Design review: a nanobody against 7,8-dihydroneopterin aldolase

The site on this clostridial 7,8-dihydroneopterin aldolase mixes hydrophobic side chains with charged ones across helix, strand and loop. A binder has to cover the greasy surface while compensating any charge or backbone group that it takes away from water.

Target sequence: MDKIVLPDMEFYGYHGVLNEEKQVGQPFIITVEMYLDLITAGVTDDLKETVNYAEAYQEIKNIVEGRKFNLIEALAHNIGMMLLEKYKIKKVKVIVDKPLAPLPGGRMAARVEIKRKKKDEH

Starting nanobody: EVQLVESGGGVVQPGRSLRLSCAASGFTFSSYNLHWVRQAPGKGLEWIGWIGNDGSTLYNPSLKSLVTISRDDSTNTLYLQMNSLRAEDTAIYYCARDSGGDGYKPFAYWGKGTLVTVSS

All structures and effects on binding described here come from a structure prediction model, not from experiments. Numbering is sequential along each chain and follows no antibody scheme. Mutations are always in the binder, and each variant is made from and compared with the reference, the best design so far.

1. W50Y/F107V shrinks two aromatic residues, in CDR2 and CDR3. The starting design has no reliable pose, so neither has contacts to assign. All told, the variant is predicted to bind more weakly. It cannot be placed reliably either, so contacts do not explain the difference.

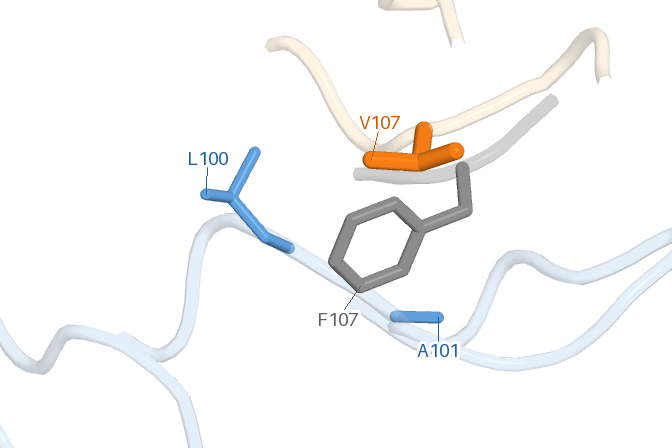
F107V near target L100 and A101, with the old binder laid onto the new pose, the old side chain gray, the new one orange and target residues blue. Only one of the repeated predictions is pictured each time, with dashes for its possible hydrogen bonds; the discussion ignores those that don't recur across predictions.

2. N33D/G101D adds acids to CDR1 and CDR3 of the still unplaced starting design. Modelled against the target, it shows a gain in affinity and becomes the reference. A pose emerges in which binder D33 grazes target R107, while D101 has no steady partner. Extra negative charge near the arginine may help, but the two mutations cannot be separated.

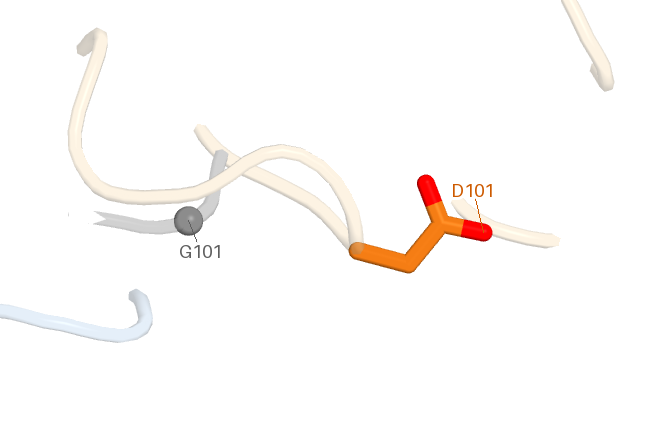
G101D, with the old binder laid onto the new pose and no target residue close enough to draw.

3. S31D/D33N/F107I moves the CDR1 acid from beside target R107 to a position without steady contact, and replaces binder F107, which rests against target E20 and V24. For predicted binding, this is very harmful. The pose becomes uncertain, perhaps because the acid's placement matters, or because isoleucine cannot cover the helix as the ring does.

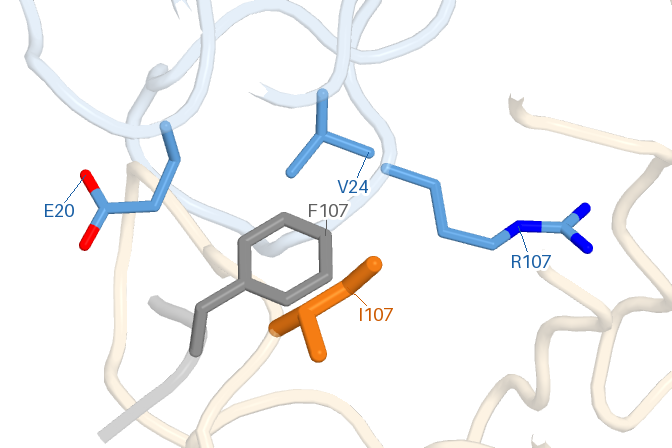
F107I with target E20, V24 and R107.

4. D33L/D98F makes two acids hydrophobic. Binder D33 brushes target R107, and D98 in CDR3 lies against the same arginine in a salt bridge. Overall, the variant is expected to bind far more weakly. No dependable pose remains, plausibly because the arginine loses both nearby counter-charges.

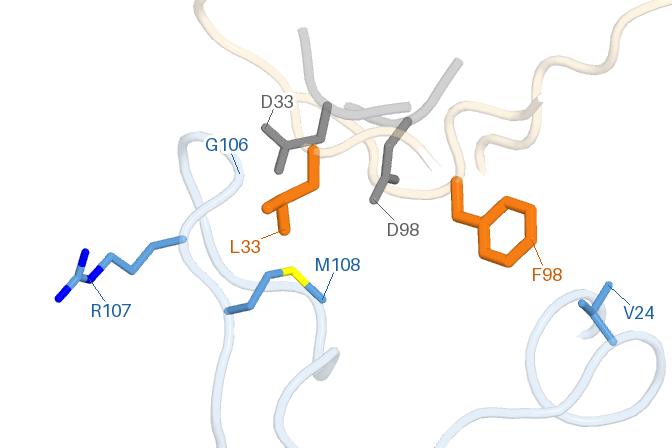
D98F and D33L with target V24, G106, R107 and M108.

5. W50M/Y104V removes two rings. Binder W50 leans on target L100, while Y104 covers target L18, P102, L103 and P104 and hydrogen-bonds to the P102 backbone. The computed result is a loss in affinity, with no settled pose. Lost packing is a reasonable explanation, though it cannot be assigned to either position alone.

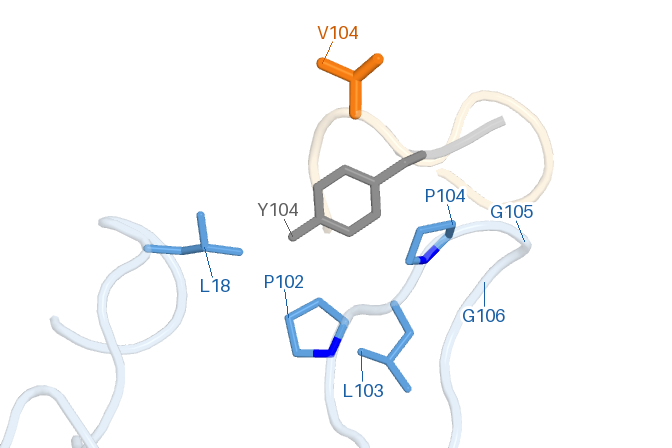
Y104V with target L18 and P102 through G106.

6. H35Y/F107D enlarges a CDR1 histidine at the edge of target R107 and puts an acid where the binder's phenylalanine meets target E20 and V24. For modelled binding, the pair is severely damaging, and placement becomes unreliable. Aspartate probably suits neither the glutamate nor the valine, and tyrosine may crowd the arginine.

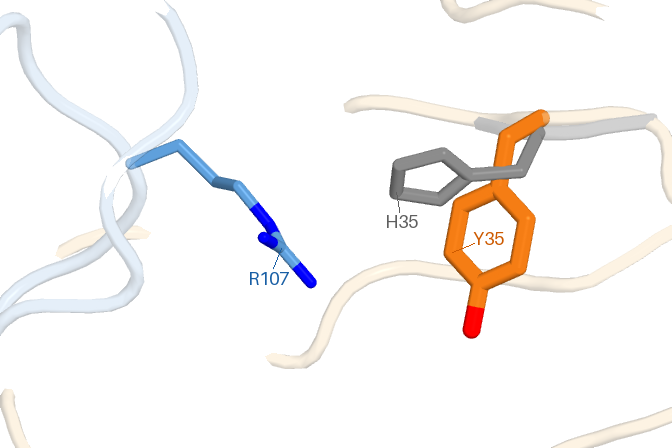
H35Y with target R107, the variant laid onto the earlier design's pose.

7. W50Y/D98A/F107I alters the binder's contact with target L100, its salt bridge to target R107 and its packing against target E20 and V24. Taken together, the mutations are predicted to weaken binding greatly. The model finds no convincing pose, likely because three separate supports are disturbed at once.

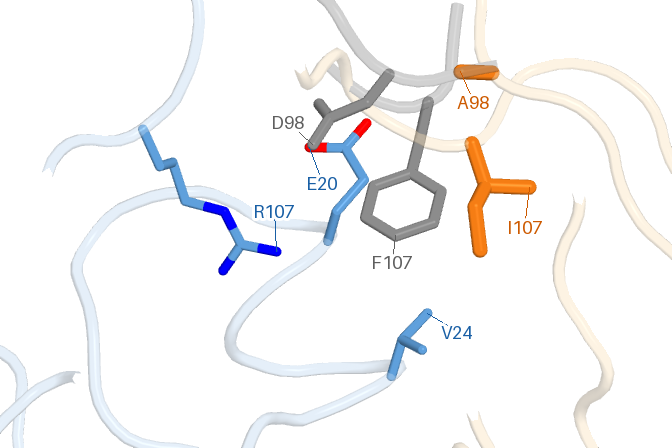
F107I and D98A with target E20, V24 and R107.

8. Y104K/P106N replaces the tyrosine lying across target L18 and P102 through P104, along with a CDR3 proline that just reaches target E20 and R107. Assessed against the target, the variant shows a predicted loss in affinity. It has no clear pose; two polar side chains may be a poor match for this largely nonpolar patch.

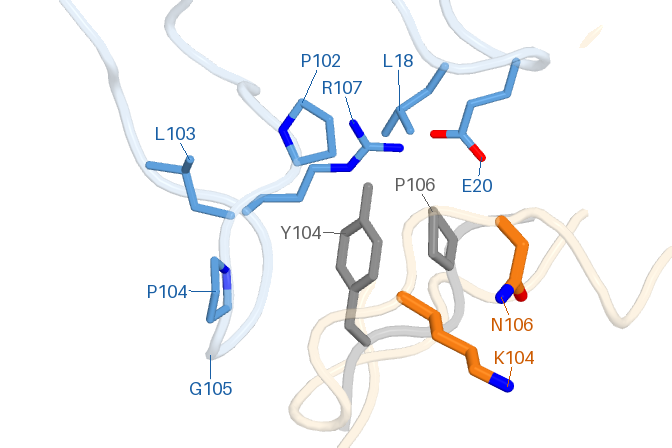
Y104K and P106N with target L18, E20, P102 through G105, and R107.

9. H35Q/S99L changes two light contacts, binder H35 with target R107 and binder S99, in CDR3, with target G106. The effect on predicted binding is strongly harmful, and the pose is no longer trustworthy. Such faint contacts explain little, although leucine may be too bulky beside the target backbone, or histidine may support the binder's loops.

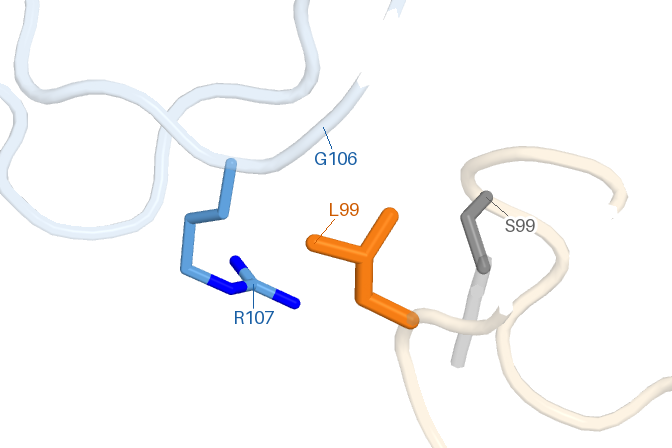
S99L with target G106 and R107.

10. D98L/S99G/Y104W removes the acid paired with target R107, trims the serine near target G106 and enlarges the ring on the target's L18 and P102 patch. In sum, the variant is computed to bind much more weakly, without a credible pose. The missing salt bridge is a likely cause, and the larger ring does not rescue the design.

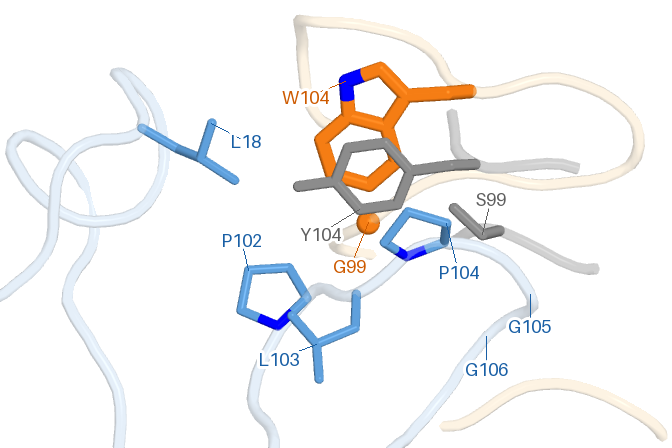
Y104W and S99G with target L18 and P102 through G106.

11. D98T/P106L exchanges the salt-bridging aspartate for threonine, and the proline skimming target E20 and R107 for leucine. The model returns a loss in affinity and no secure pose. The drop is milder than in the earlier variants lacking D98, so either threonine is better tolerated or leucine may offer some compensation.

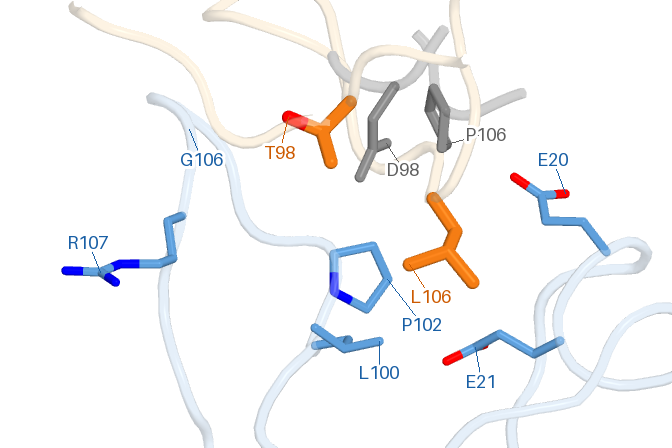
P106L and D98T with target E20, E21, L100, P102, G106 and R107.

12. G52S/Y104G/P106L changes a CDR2 glycine with no steady contact, strips the tyrosine from target L18 and P102 through P104, and again replaces the proline near target E20 and R107. For predicted binding, the combination is beneficial, and it becomes the reference. Binder S52 and G104 make no lasting contact, but L106 sits against target E20, P102 and R107, and its backbone hydrogen-bonds to E20. Unlike proline, leucine has a backbone NH to donate, which together with the new packing may outweigh the lost tyrosine.

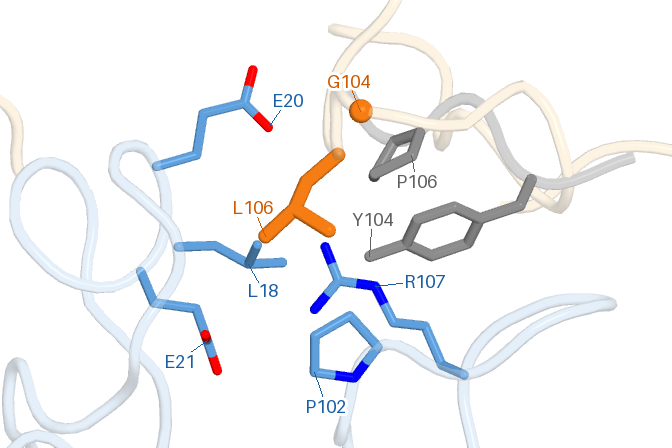
Y104G and P106L with target L18, E20, E21, P102 and R107, the old binder laid onto the new pose.

13. W50F/L58V shrinks two CDR2 residues that both touch target L100, with binder L58 also reaching target P99. All told, the variant is expected to bind far more weakly. Its pose is unresolved. Both replacements remain hydrophobic, which suggests that this patch also needs reach and shape.

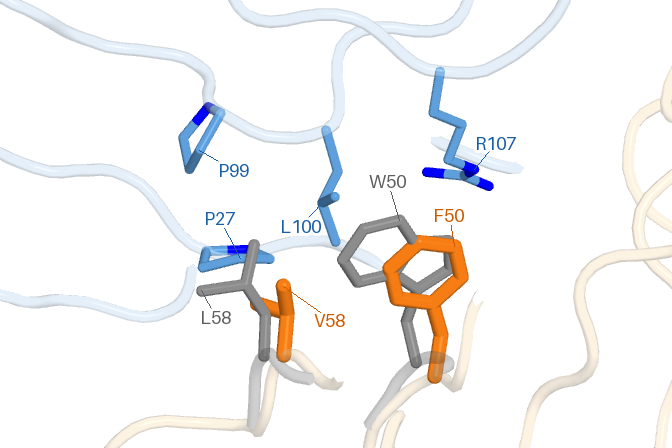
L58V and W50F with target P27, P99, L100 and R107.

14. H35G/D98S removes the histidine bordering target R107 and the acid paired with that arginine. Modelled against the target, the variant suffers a large loss in affinity and cannot be placed with confidence. Serine is polar but uncharged, so it probably cannot stand in for aspartate, and glycine may leave a gap.

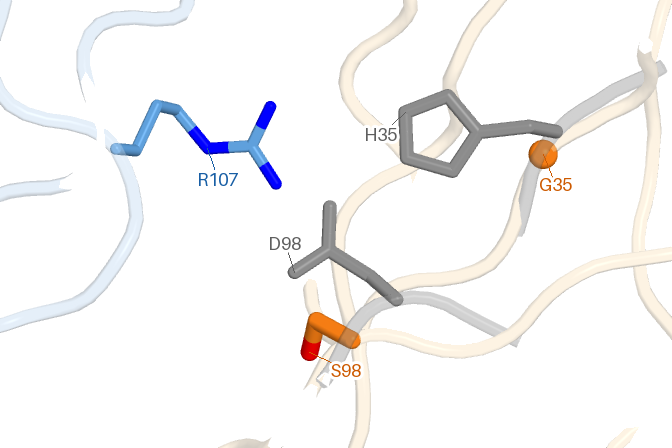
D98S and H35G with target R107.

15. N53L/D102N changes one residue in CDR2 and one in CDR3, neither in steady contact with the target. For computed binding, the pair is beneficial, and both are carried forward in the new reference. Neither new side chain engages the target consistently, so contacts do not account for the gain.

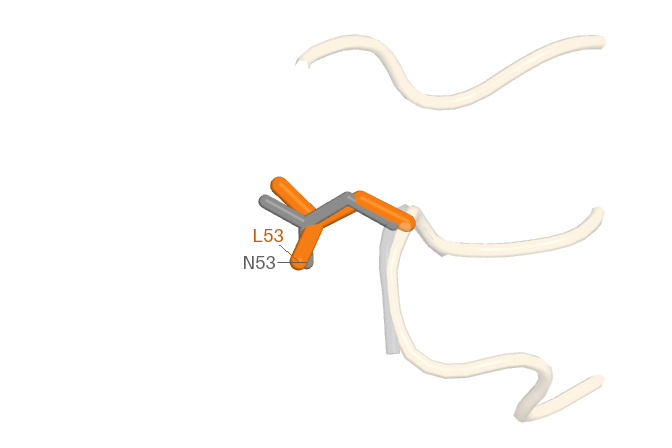
N53L, with no target residue close enough to draw.

16. D98N/G104R turns the acid bridging to target R107 into an amide and puts arginine at a glycine that now brushes target L18. Altogether, the variant is predicted to bind much more weakly, with no reliable pose. Asparagine keeps aspartate's size, which points to charge as the missing feature, but the added arginine could also be responsible.

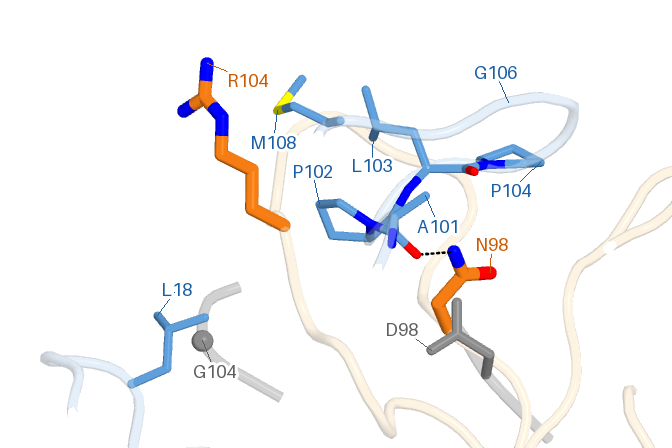
D98N and G104R with target L18, A101 through P104, G106 and M108.

17. L58A/G100S shortens the leucine on target P99 and L100 and adds a side chain to a CDR3 glycine that skims target L103 and G105 through R107. The prediction is a steep loss in affinity, and the pose becomes doubtful. Alanine probably gives up useful packing, while serine may not fit so near the target backbone.

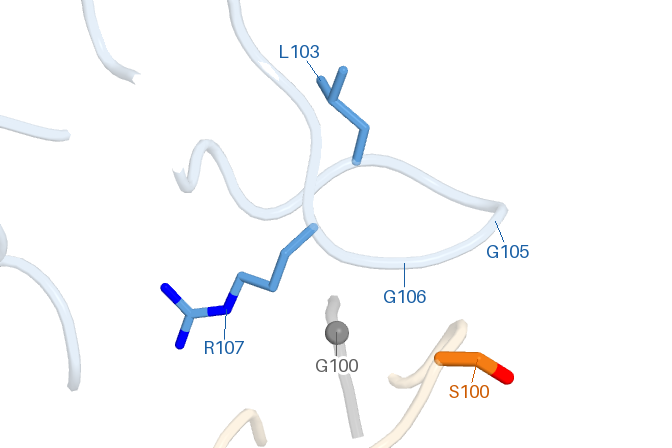
G100S with target L103, G105, G106 and R107.

18. F29I/Y32A/S56K replaces two CDR1 aromatics and a CDR2 serine, none with a steady target partner. For predicted binding, the set is beneficial and becomes the reference. The new residues also lack steady contacts, but the backbone of binder framework residue L45 gains a hydrogen bond to target Y14. An indirect adjustment in how the nanobody sits may be the reason.

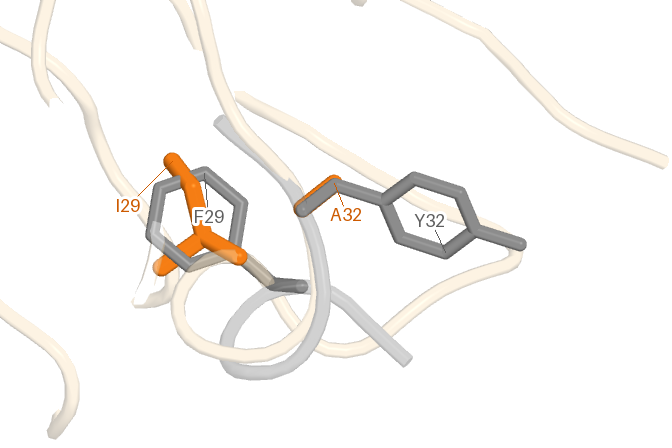
F29I and Y32A, with no target residue close enough to draw.

The best design is variant 18, which carries F29I/Y32A/N33D/G52S/N53L/S56K/G101D/D102N/Y104G/P106L. Its predicted binding is far better than that of the start, and its interface is modelled with moderate confidence.

Final sequence: EVQLVESGGGVVQPGRSLRLSCAASGFTISSADLHWVRQAPGKGLEWIGWISLDGKTLYNPSLKSLVTISRDDSTNTLYLQMNSLRAEDTAIYYCARDSGDNGGKLFAYWGKGTLVTVSS

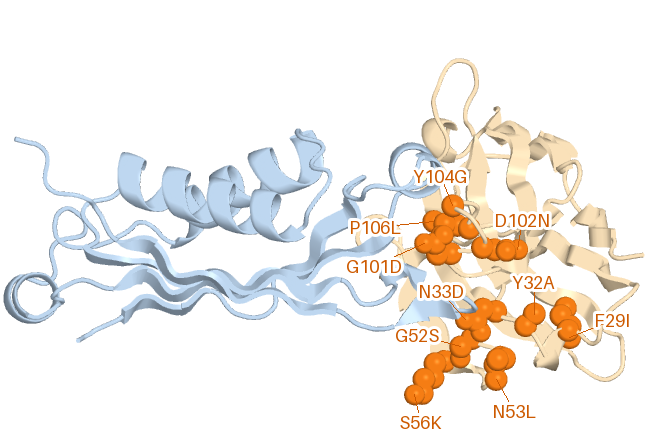
The whole final complex, with the target pale blue, the binder pale orange and side chains that differ from the start as orange spheres.

The predictions favor a binder that meets target R107 with an acid and spreads hydrophobic contacts over the neighbouring surface. Binder D98 supplies the salt bridge, and every variant replacing it fares worse, though always alongside other mutations. Aspartate at binder position 33 may assist.

In CDR3, the favored residues are L106, against target L18, E20, E21 and P102, and aromatic F107, against target E20 and V24. Both hydrogen-bond to E20 through their backbones. Binder D101, initially without a partner, ends up against target L18, P102 and L103, with a backbone-to-backbone hydrogen bond to L103. In this setting, binder position 104 needs no ring. In CDR2, the predictions favor large hydrophobes, W50 on target L100 and L58 on target P99 and L100.

The framework also carries much of the modelled interface, although no variant tests it. Binder V37, L45 and W47 gather around target V24. W47 also meets target Y12, P27 and L100, and its backbone hydrogen-bonds to Y12 and V24. Binder N60 touches target Y12, P61 lies along target E10 through Y12, and K64 forms a salt bridge with target E10.

The predictions argue against neutralizing binder position 98, shrinking 50, 58 or 107, or restoring proline at 106, and they suggest caution in replacing H35 or adding bulk at 99 and 100. Because every variant combines mutations, each of these preferences remains an inference.